The binder covers a largely helical patch near the C-terminal end of a BTB domain-containing protein from Rhizophagus, a surface of hydrophobic side chains mixed with lysines and acidic residues. Every effect described here comes from scoring the interface in a predicted structure, and neither structures nor outcomes have been confirmed by experiment.

Target sequence: MNYEHTQNLANDLSNLLKDDSNSDVKIRVGKEQNIKEFKAHSIILSSRSIYFQKAFSEQWAKKEDGFFISSQPNISPKVFEILKNYIYLGKISVDNNEISLVDILIASDELGLLELYQQLEKRLLENESAWKLPKDFITLCQHDRLSSLYQVAVGLVCKNPKFFFKSKEFSNMKEEHLIQILKHDEN

Starting binder sequence: MLTEEELKKNYNPKVIIEFLKEVADKDKGNKDIELLARFFERIMDDDDDDDDENILLFFYKFAKRFAKR

Predicted structure:
Amino acid sequence: MNYEHTQNLANDLSNLLKDDSNSDVKIRVGKEQNIKEFKAHSIILSSRSIYFQKAFSEQWAKKEDGFFISSQPNISPKVFEILKNYIYLGKISVDNNEISLVDILIASDELGLLELYQQLEKRLLENESAWKLPKDFITLCQHDRLSSLYQVAVGLVCKNPKFFFKSKEFSNMKEEHLIQILKHDEN
Amino acid sequence: MLTEEELKKNYNPKVIIEFLKEVADKDKGNKDIELLARFFERIMDDDDDDDDENILLFFYKFAKRFAKR
Repeated sequence: MNYEHTQNLANDLSNLLKDDSNSDVKIRVGKEQNIKEFKAHSIILSSRSIYFQKAFSEQWAKKEDGFFISSQPNISPKVFEILKNYIYLGKISVDNNEISLVDILIASDELGLLELYQQLEKRLLENESAWKLPKDFITLCQHDRLSSLYQVAVGLVCKNPKFFFKSKEFSNMKEEHLIQILKHDEN
Repeated sequence: MLTEEELKKNYNPKVIIEFLKEVADKDKGNKDIELLARFFERIMDDDDDDDDENILLFFYKFAKRFAKR
């Protein structure tokens, strides 16, 4: 006989997400004017994230006043909140049109959330409507490891070039990325 | 040879296409200029009246940069 009560487990863990009782982690997220501190539970973060598993190991851990200390300057507070929810609940829902799936994918890679990374990559490769353009193309220009997504994004630029080249985001494009667009269009 | 000020007063993509072709002819073997000229000609061939000054200046800027290489 087999029982699966995964929904009850997720509901119980959701209380930990909202309740900082027994939290032993402080995470400074973001840069400059967009910084937020998150509290969390090291055992949950370490069990769900390859990054935190290593960061809170004896070899690398930084502690201050009994708290594990972590800094995530390249992840926005909004994106980190989504990823913290995913870590605790195993669920992700992005209904806000202001949130970029590419930003979430990059942050999931940084935190070693492999299954989420793979799912988001698949969605972006298969669905042009999932992209926040022109912003996502510019973001991908800064991330060499995302070559498959970058090539899809270059193709999207070539399909509707005036939309992209009118945008302020494209005004300061590095020459190398323009050359990639030109070469793709040649083919 | 067109100046940036002349381009700003004359938002005519055909003028920029001819400029790019002229530069490509003068600098034979400059693959980047040839690619830029073909790409610009293709995207401006759709008869769209939405010719933005920023598009024209963008391509003019890179044409000059590629020609200097």

The binder faces the target with its third and fourth helices and nearby loops. Residues numbered up to 69 are the binder's, and all higher numbers are the target's. Each round is compared with the parent, the best design so far.

## Round 1: positions 65 and 66

Tyrosine in place of Arg65, together with lysine in place of Phe66, is predicted to be severely damaging. In the parent's fourth helix, Arg65 only grazes the target's Glu175, while Phe66 lies against Glu175, Leu178 and Ile179. The variant has no reliable docked structure. A charge beside leucine and isoleucine may be costly, but the tyrosine could also be responsible.

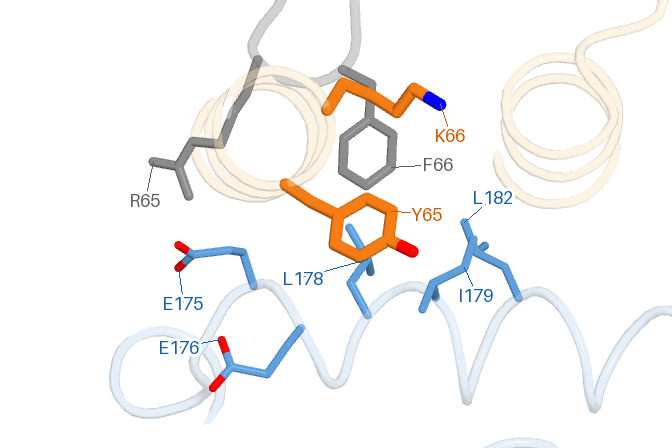
Lysine in place of Phe66 and tyrosine in place of Arg65 near the target's Glu175, Leu178 and Ile179, with old side chains gray, new ones orange and target residues blue. Dashes in these pictures mark polar contacts in a single prediction; the discussion ignores those that don't recur across predictions.

## Round 2: position 39

With lysine in place of Phe39, the design ranks far worse. This third-helix phenylalanine sits among the target's Phe165, Ile181, Leu182 and Asp185, and with lysine the binder cannot be placed confidently. Burying a charge in such a nonpolar site probably costs more than pairing with Asp185 could repay.

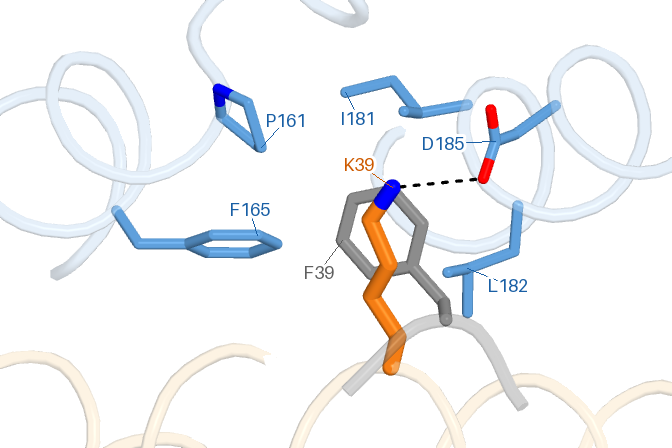
Lysine in place of Phe39, with the target's Phe165, Ile181, Leu182 and Asp185.

## Round 3: positions 32 and 38

Glutamate in place of Asp32 and tyrosine in place of Arg38 come out far behind in the prediction. On the third helix, Asp32 rests on the target's Ile179, close to the like-charged Glu175, and Arg38 forms a salt bridge with Glu186. Tyrosine cannot supply that bridge, and glutamate keeps the negative charge on a longer arm. The variant's docking is uncertain, and the blame cannot be divided.

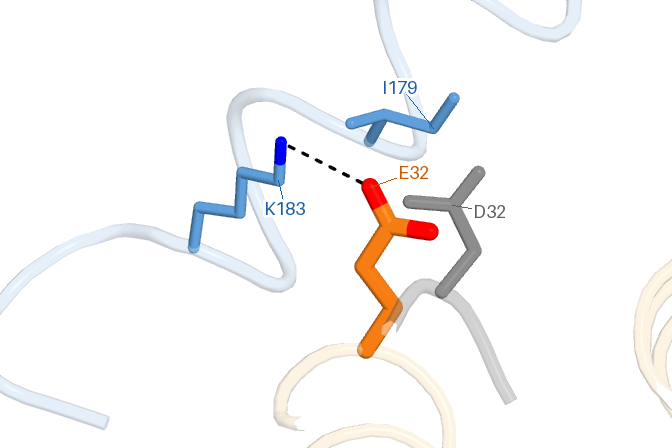
Glutamate in place of Asp32, beside the target's Ile179 and Lys183.

## Round 4: position 39

Leucine in place of Phe39 is predicted to be strongly deleterious, leaving no dependable binding mode. Leucine is hydrophobic but smaller and not flat. Taken with the lysine result, this suggests that the site between the target's Phe165, Ile181 and Leu182 needs the ring's shape as well as its greasiness.

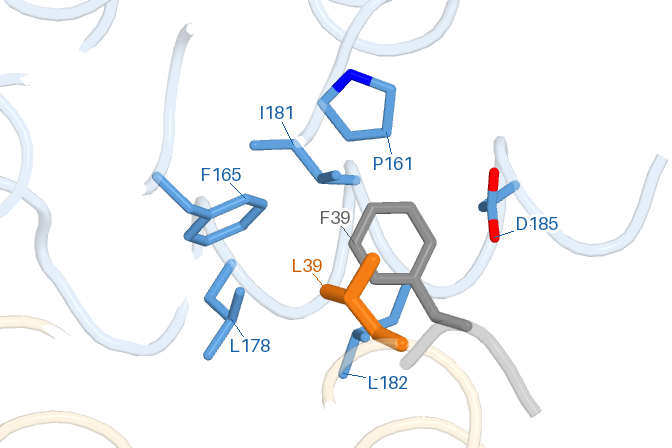
Leucine in place of Phe39, among the target's Pro161, Phe165, Ile181 and Leu182.

## Round 5: position 61

Leucine in place of Lys61 is far inferior by the score. In the parent, this fourth-helix lysine donates a hydrogen bond to the backbone of the target's Ser171. A leucine side chain has no donor, which may be why the model no longer settles on a complex.

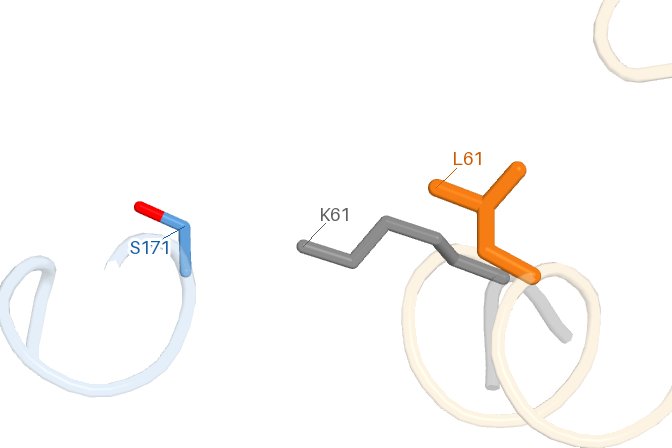
Leucine in place of Lys61, next to the target's Ser171.

## Round 6: positions 65 and 66

Glutamine in place of Arg65 and methionine in place of Phe66 are together predicted to be advantageous. Gln65 brushes the target's Glu175 much as arginine did. Met66 keeps Glu175 but gives up the ring's packing on Leu178 and Ile179, so the contacts do not explain the gain. Unlike the lysine of round 1, methionine is uncharged, which may suit this spot, though neither substitution is isolated. Both enter the parent.

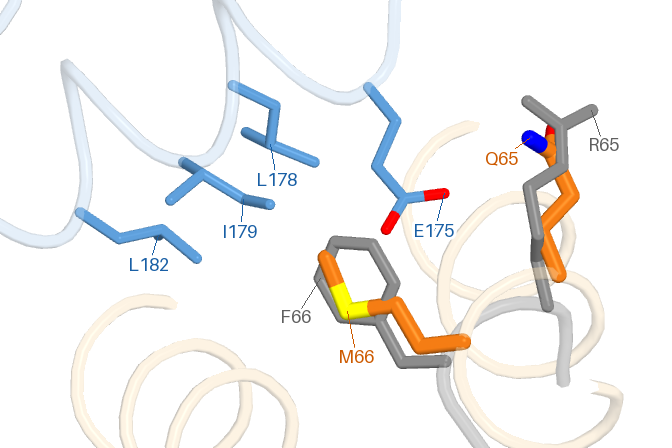
Methionine in place of Phe66 and glutamine in place of Arg65, with the target's Glu175, Leu178 and Ile179.

## Round 7: positions 52 and 62

A design with asparagine in place of Asp52 and glutamine in place of Phe62 ranks better. Loop residue 52 goes from packing against the target's Lys166 to light contact with Lys162. On the fourth helix, Phe62 covers Lys174, Glu175 and Leu178, whereas glutamine retains Leu178.

Elsewhere, the binder's Lys31 gains a salt bridge to Glu186, Phe39 reaches Pro161 and Phe58 reaches Ser171, while Asp50 loses its bridge to Lys166. The binder may be seating itself a little differently, though neither substitution can be credited alone. Both are carried forward.

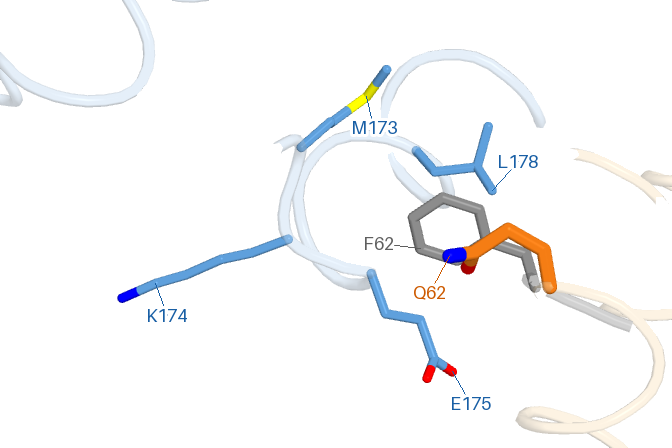
Glutamine in place of Phe62, near the target's Lys174, Glu175 and Leu178.

## Round 8: position 43

Methionine in place of Ile43 comes out ahead in the prediction. Isoleucine, on the third helix, touches the target's Pro161 and Lys162; methionine keeps these and adds Phe165. Its longer, unbranched chain probably extends the hydrophobic packing around that ring. This design becomes the parent.

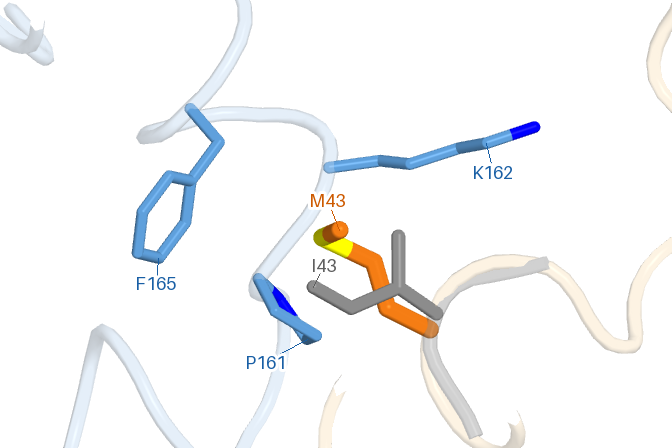
Methionine in place of Ile43, with the target's Pro161, Lys162 and Phe165.

## Round 9: position 39

Tyrosine in place of Phe39 is predicted to be highly damaging, and no trustworthy complex emerges. The parent's ring is enclosed by the target's Pro161, Phe165, Ile181, Leu182 and Asp185. Tyrosine adds only a hydroxyl, which may lack room or a hydrogen-bonding partner. Along with lysine and leucine, it points to a site closely fitted to phenylalanine.

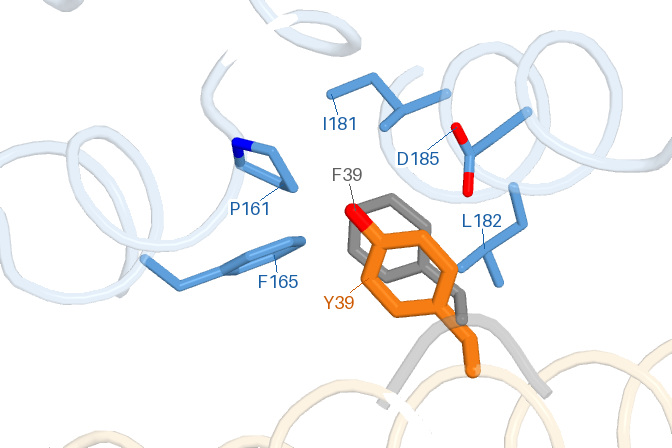
Tyrosine in place of Phe39, among the target's Pro161, Phe165, Ile181, Leu182 and Asp185.

## Round 10: positions 28 and 55

Proline in place of Lys28, with methionine in place of Ile55, is predicted to be neutral. Loop position 28 has no lasting target contact in either form. On the fourth helix, Met55 lies against the target's Phe165 and Lys166 just as isoleucine does, and the binder's Asn52 now touches Lys166. The parent is retained.

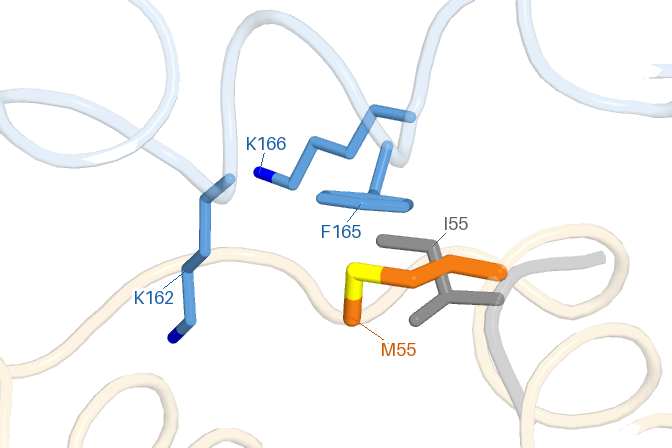
Methionine in place of Ile55, beside the target's Lys162, Phe165 and Lys166.

## Round 11: position 14

Leucine in place of Lys14 ranks about level with the parent and is not adopted. Neither side chain at this second-helix position engages the target, which probably explains why losing the charge matters so little.

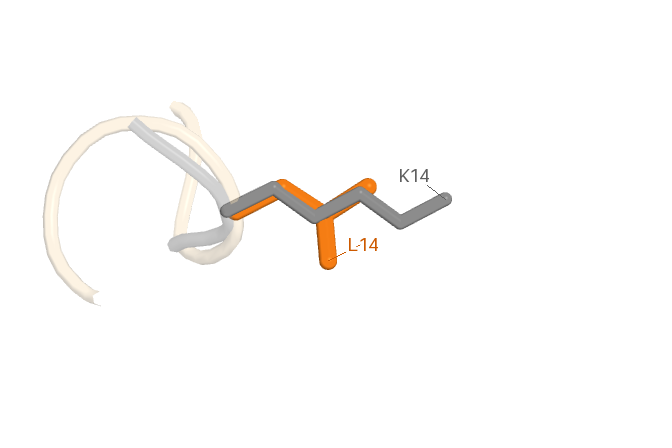
Leucine in place of Lys14, with no target residue close enough to draw.

## Round 12: positions 9 and 55

Alanine in place of Lys9 and methionine in place of Ile55 are predicted to be tolerated, without gain. Position 9, in the first helix, stays clear of the target. Here Met55 keeps the target's Phe165 but loses Lys166, while the binder's Asn52 packs against Lys166 and hydrogen-bonds to its backbone. The parent stands.

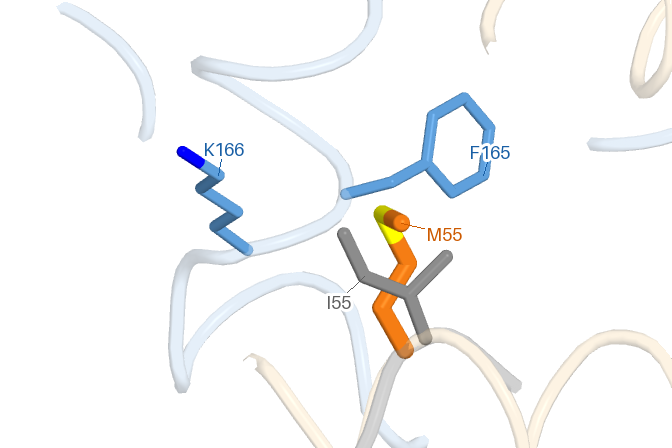
Methionine in place of Ile55, with the target's Phe165 and Lys166.

## Round 13: position 55

On its own, methionine in place of Ile55 leaves the ranking essentially unchanged. The same exchange appears: residue 55 holds the target's Phe165, and Asn52 takes over Lys166. Either hydrophobic side chain seems able to cover Phe165, and isoleucine stays.

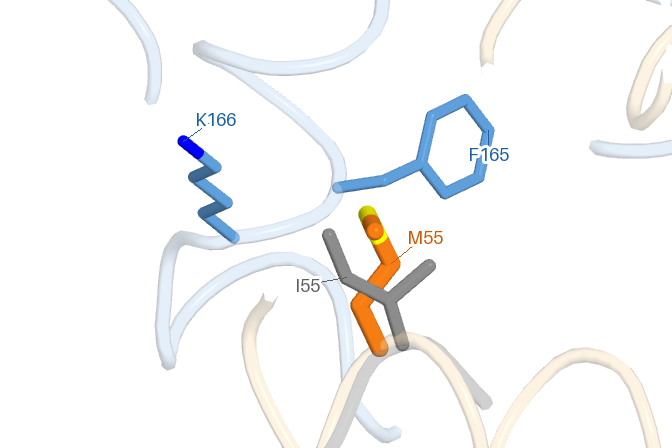
The single substitution of methionine for Ile55, near the target's Phe165 and Lys166.

## Round 14: positions 14 and 21

Leucine in place of Lys14 plus arginine in place of Lys21 is about equal to the parent by the score. Neither second-helix position makes steady contact with the target before or after, and arginine preserves the charge at 21. Neither substitution is kept.

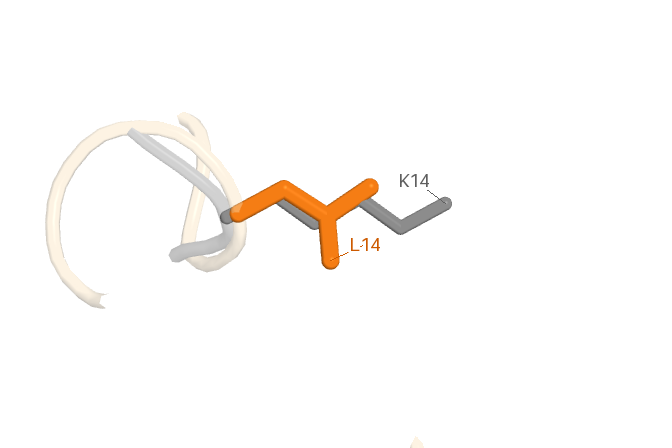
Leucine in place of Lys14, with no target residue nearby.

## Round 15: positions 14 and 16

With leucine in place of Lys14 and glutamine in place of Ile16, the design ranks worse. Neither position engages the target, yet the binder's Phe58 loses its contact with the target's Ser171. Since Leu14 alone is neutral, suspicion falls on Gln16. The second-helix isoleucine may support the binder's own fold, so that a polar replacement disturbs the interface indirectly.

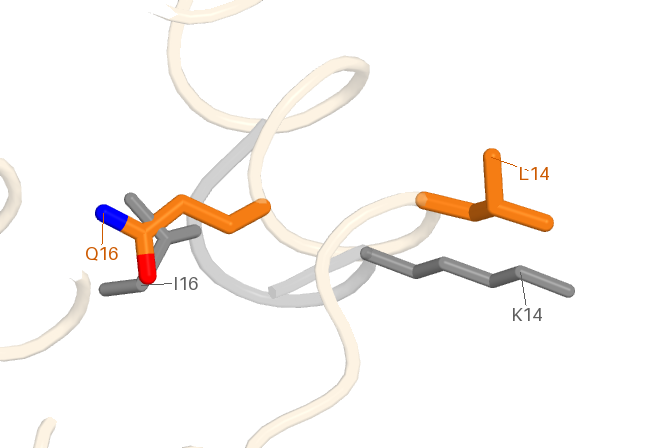
Leucine in place of Lys14 and glutamine in place of Ile16, with no target residue in range.

## Round 16: positions 32 and 58

Valine in place of Asp32, combined with threonine in place of Phe58, falls far behind in the prediction. Valine removes the charge near the target's Glu175, where Asp32 leans on Ile179. Threonine is too small to match Phe58, which spans Phe165, Ser171, Met173 and Leu178. The model finds no convincing placement. Losing the ring is a plausible cause, but position 32 also changes in the unfavorable round 3 and cannot be excused.

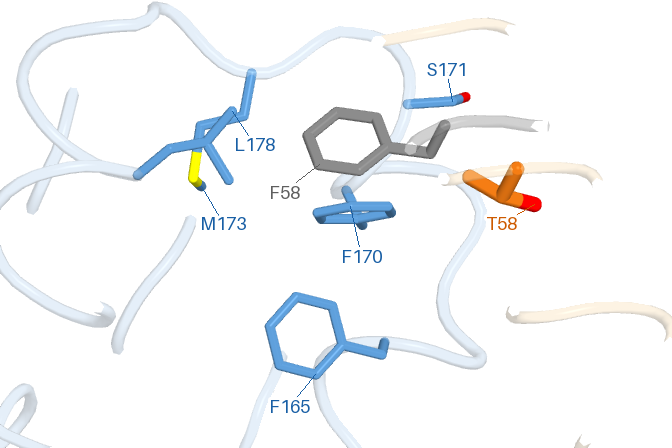
Threonine in place of Phe58, with the target's Phe165, Ser171, Met173 and Leu178.

## Round 17: position 68

Alanine in place of Lys68 is predicted to be neutral. This position at the end of the fourth helix has no persistent target contact with either side chain, so trimming it appears to cost little. The parent is unchanged.

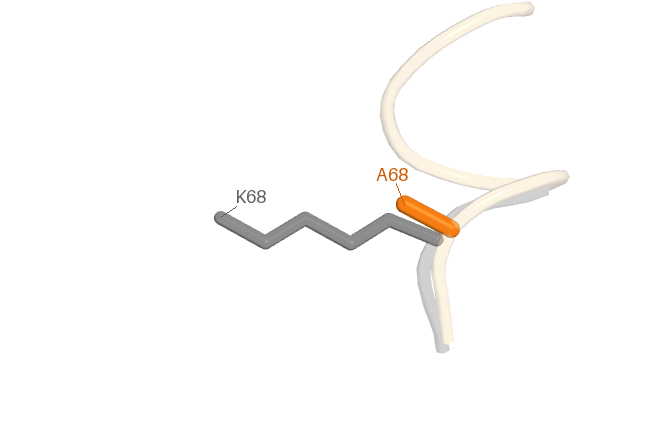
Alanine in place of Lys68, with no target residue close by.

## Round 18: position 42

Valine in place of Arg42 ranks far worse, and the binder's position becomes uncertain. From the third helix, arginine hydrogen-bonds to the backbone of the target's Cys158 and forms a salt bridge with Asp185. Short, nonpolar valine can do neither, so a polar anchor is probably lost.

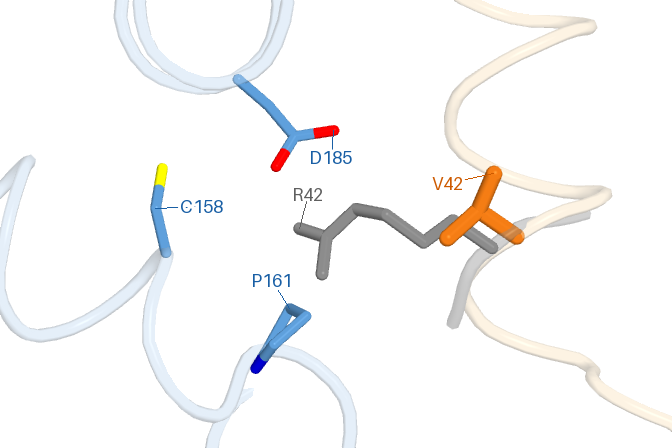
Valine in place of Arg42, with the target's Cys158, Pro161 and Asp185.

## What the target wants

The best design is the one from round 8, carrying Met43, Asn52, Gln62, Gln65 and Met66. It ranks far better than the start, and its interface is predicted with confidence.

Final binder sequence: MLTEEELKKNYNPKVIIEFLKEVADKDKGNKDIELLARFFERMMDDDDDDDNENILLFFYKQAKQMAKR

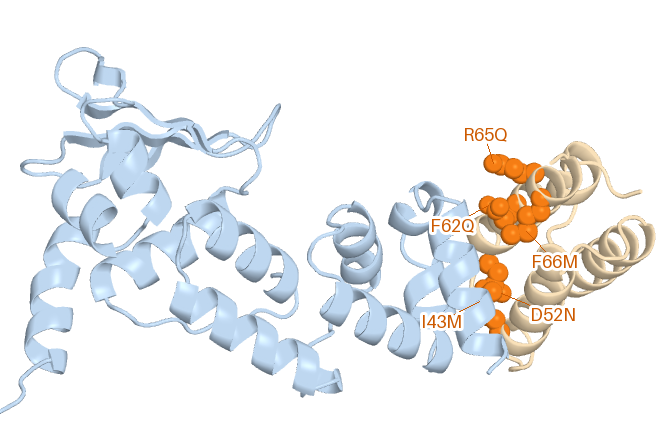
The whole final complex, with the target pale blue, the binder pale orange and side chains that differ from the start as orange spheres.

The predictions favor a hydrophobic center around the target's Phe165, Leu178 and Leu182. The binder supplies phenylalanine at 39, a long, flexible methionine at 43, and isoleucine or methionine at 55. Phe58, Phe59, Leu35 and Leu36 complete the packing, though none is tested alone.

At the rim, the predictions favor long, positively charged hydrogen-bond donors: Arg42 for the target's Cys158 and Asp185, and Lys61, which reaches Ser171 in the starting model. In the final model, the binder's Lys31 pairs with Glu186, Arg69 with Glu175, Asp46 with Lys162, and Asp50 once more with Lys166. Near Glu175, aromatic rings appear dispensable: Gln62, which hydrogen-bonds to it in the final model, and Met66 each arrive as part of a favorable pair.

The predictions argue against lysine, leucine or tyrosine at 39, against nonpolar replacements for Arg42 or Lys61, and probably against a polar residue at 16. The paired substitutions at 32 and 38, at 32 and 58, and Tyr65 with Lys66 are also disfavored. Changes at 9, 14, 21, 28 and 68, which make no steady contact with the target, bring no predicted gain.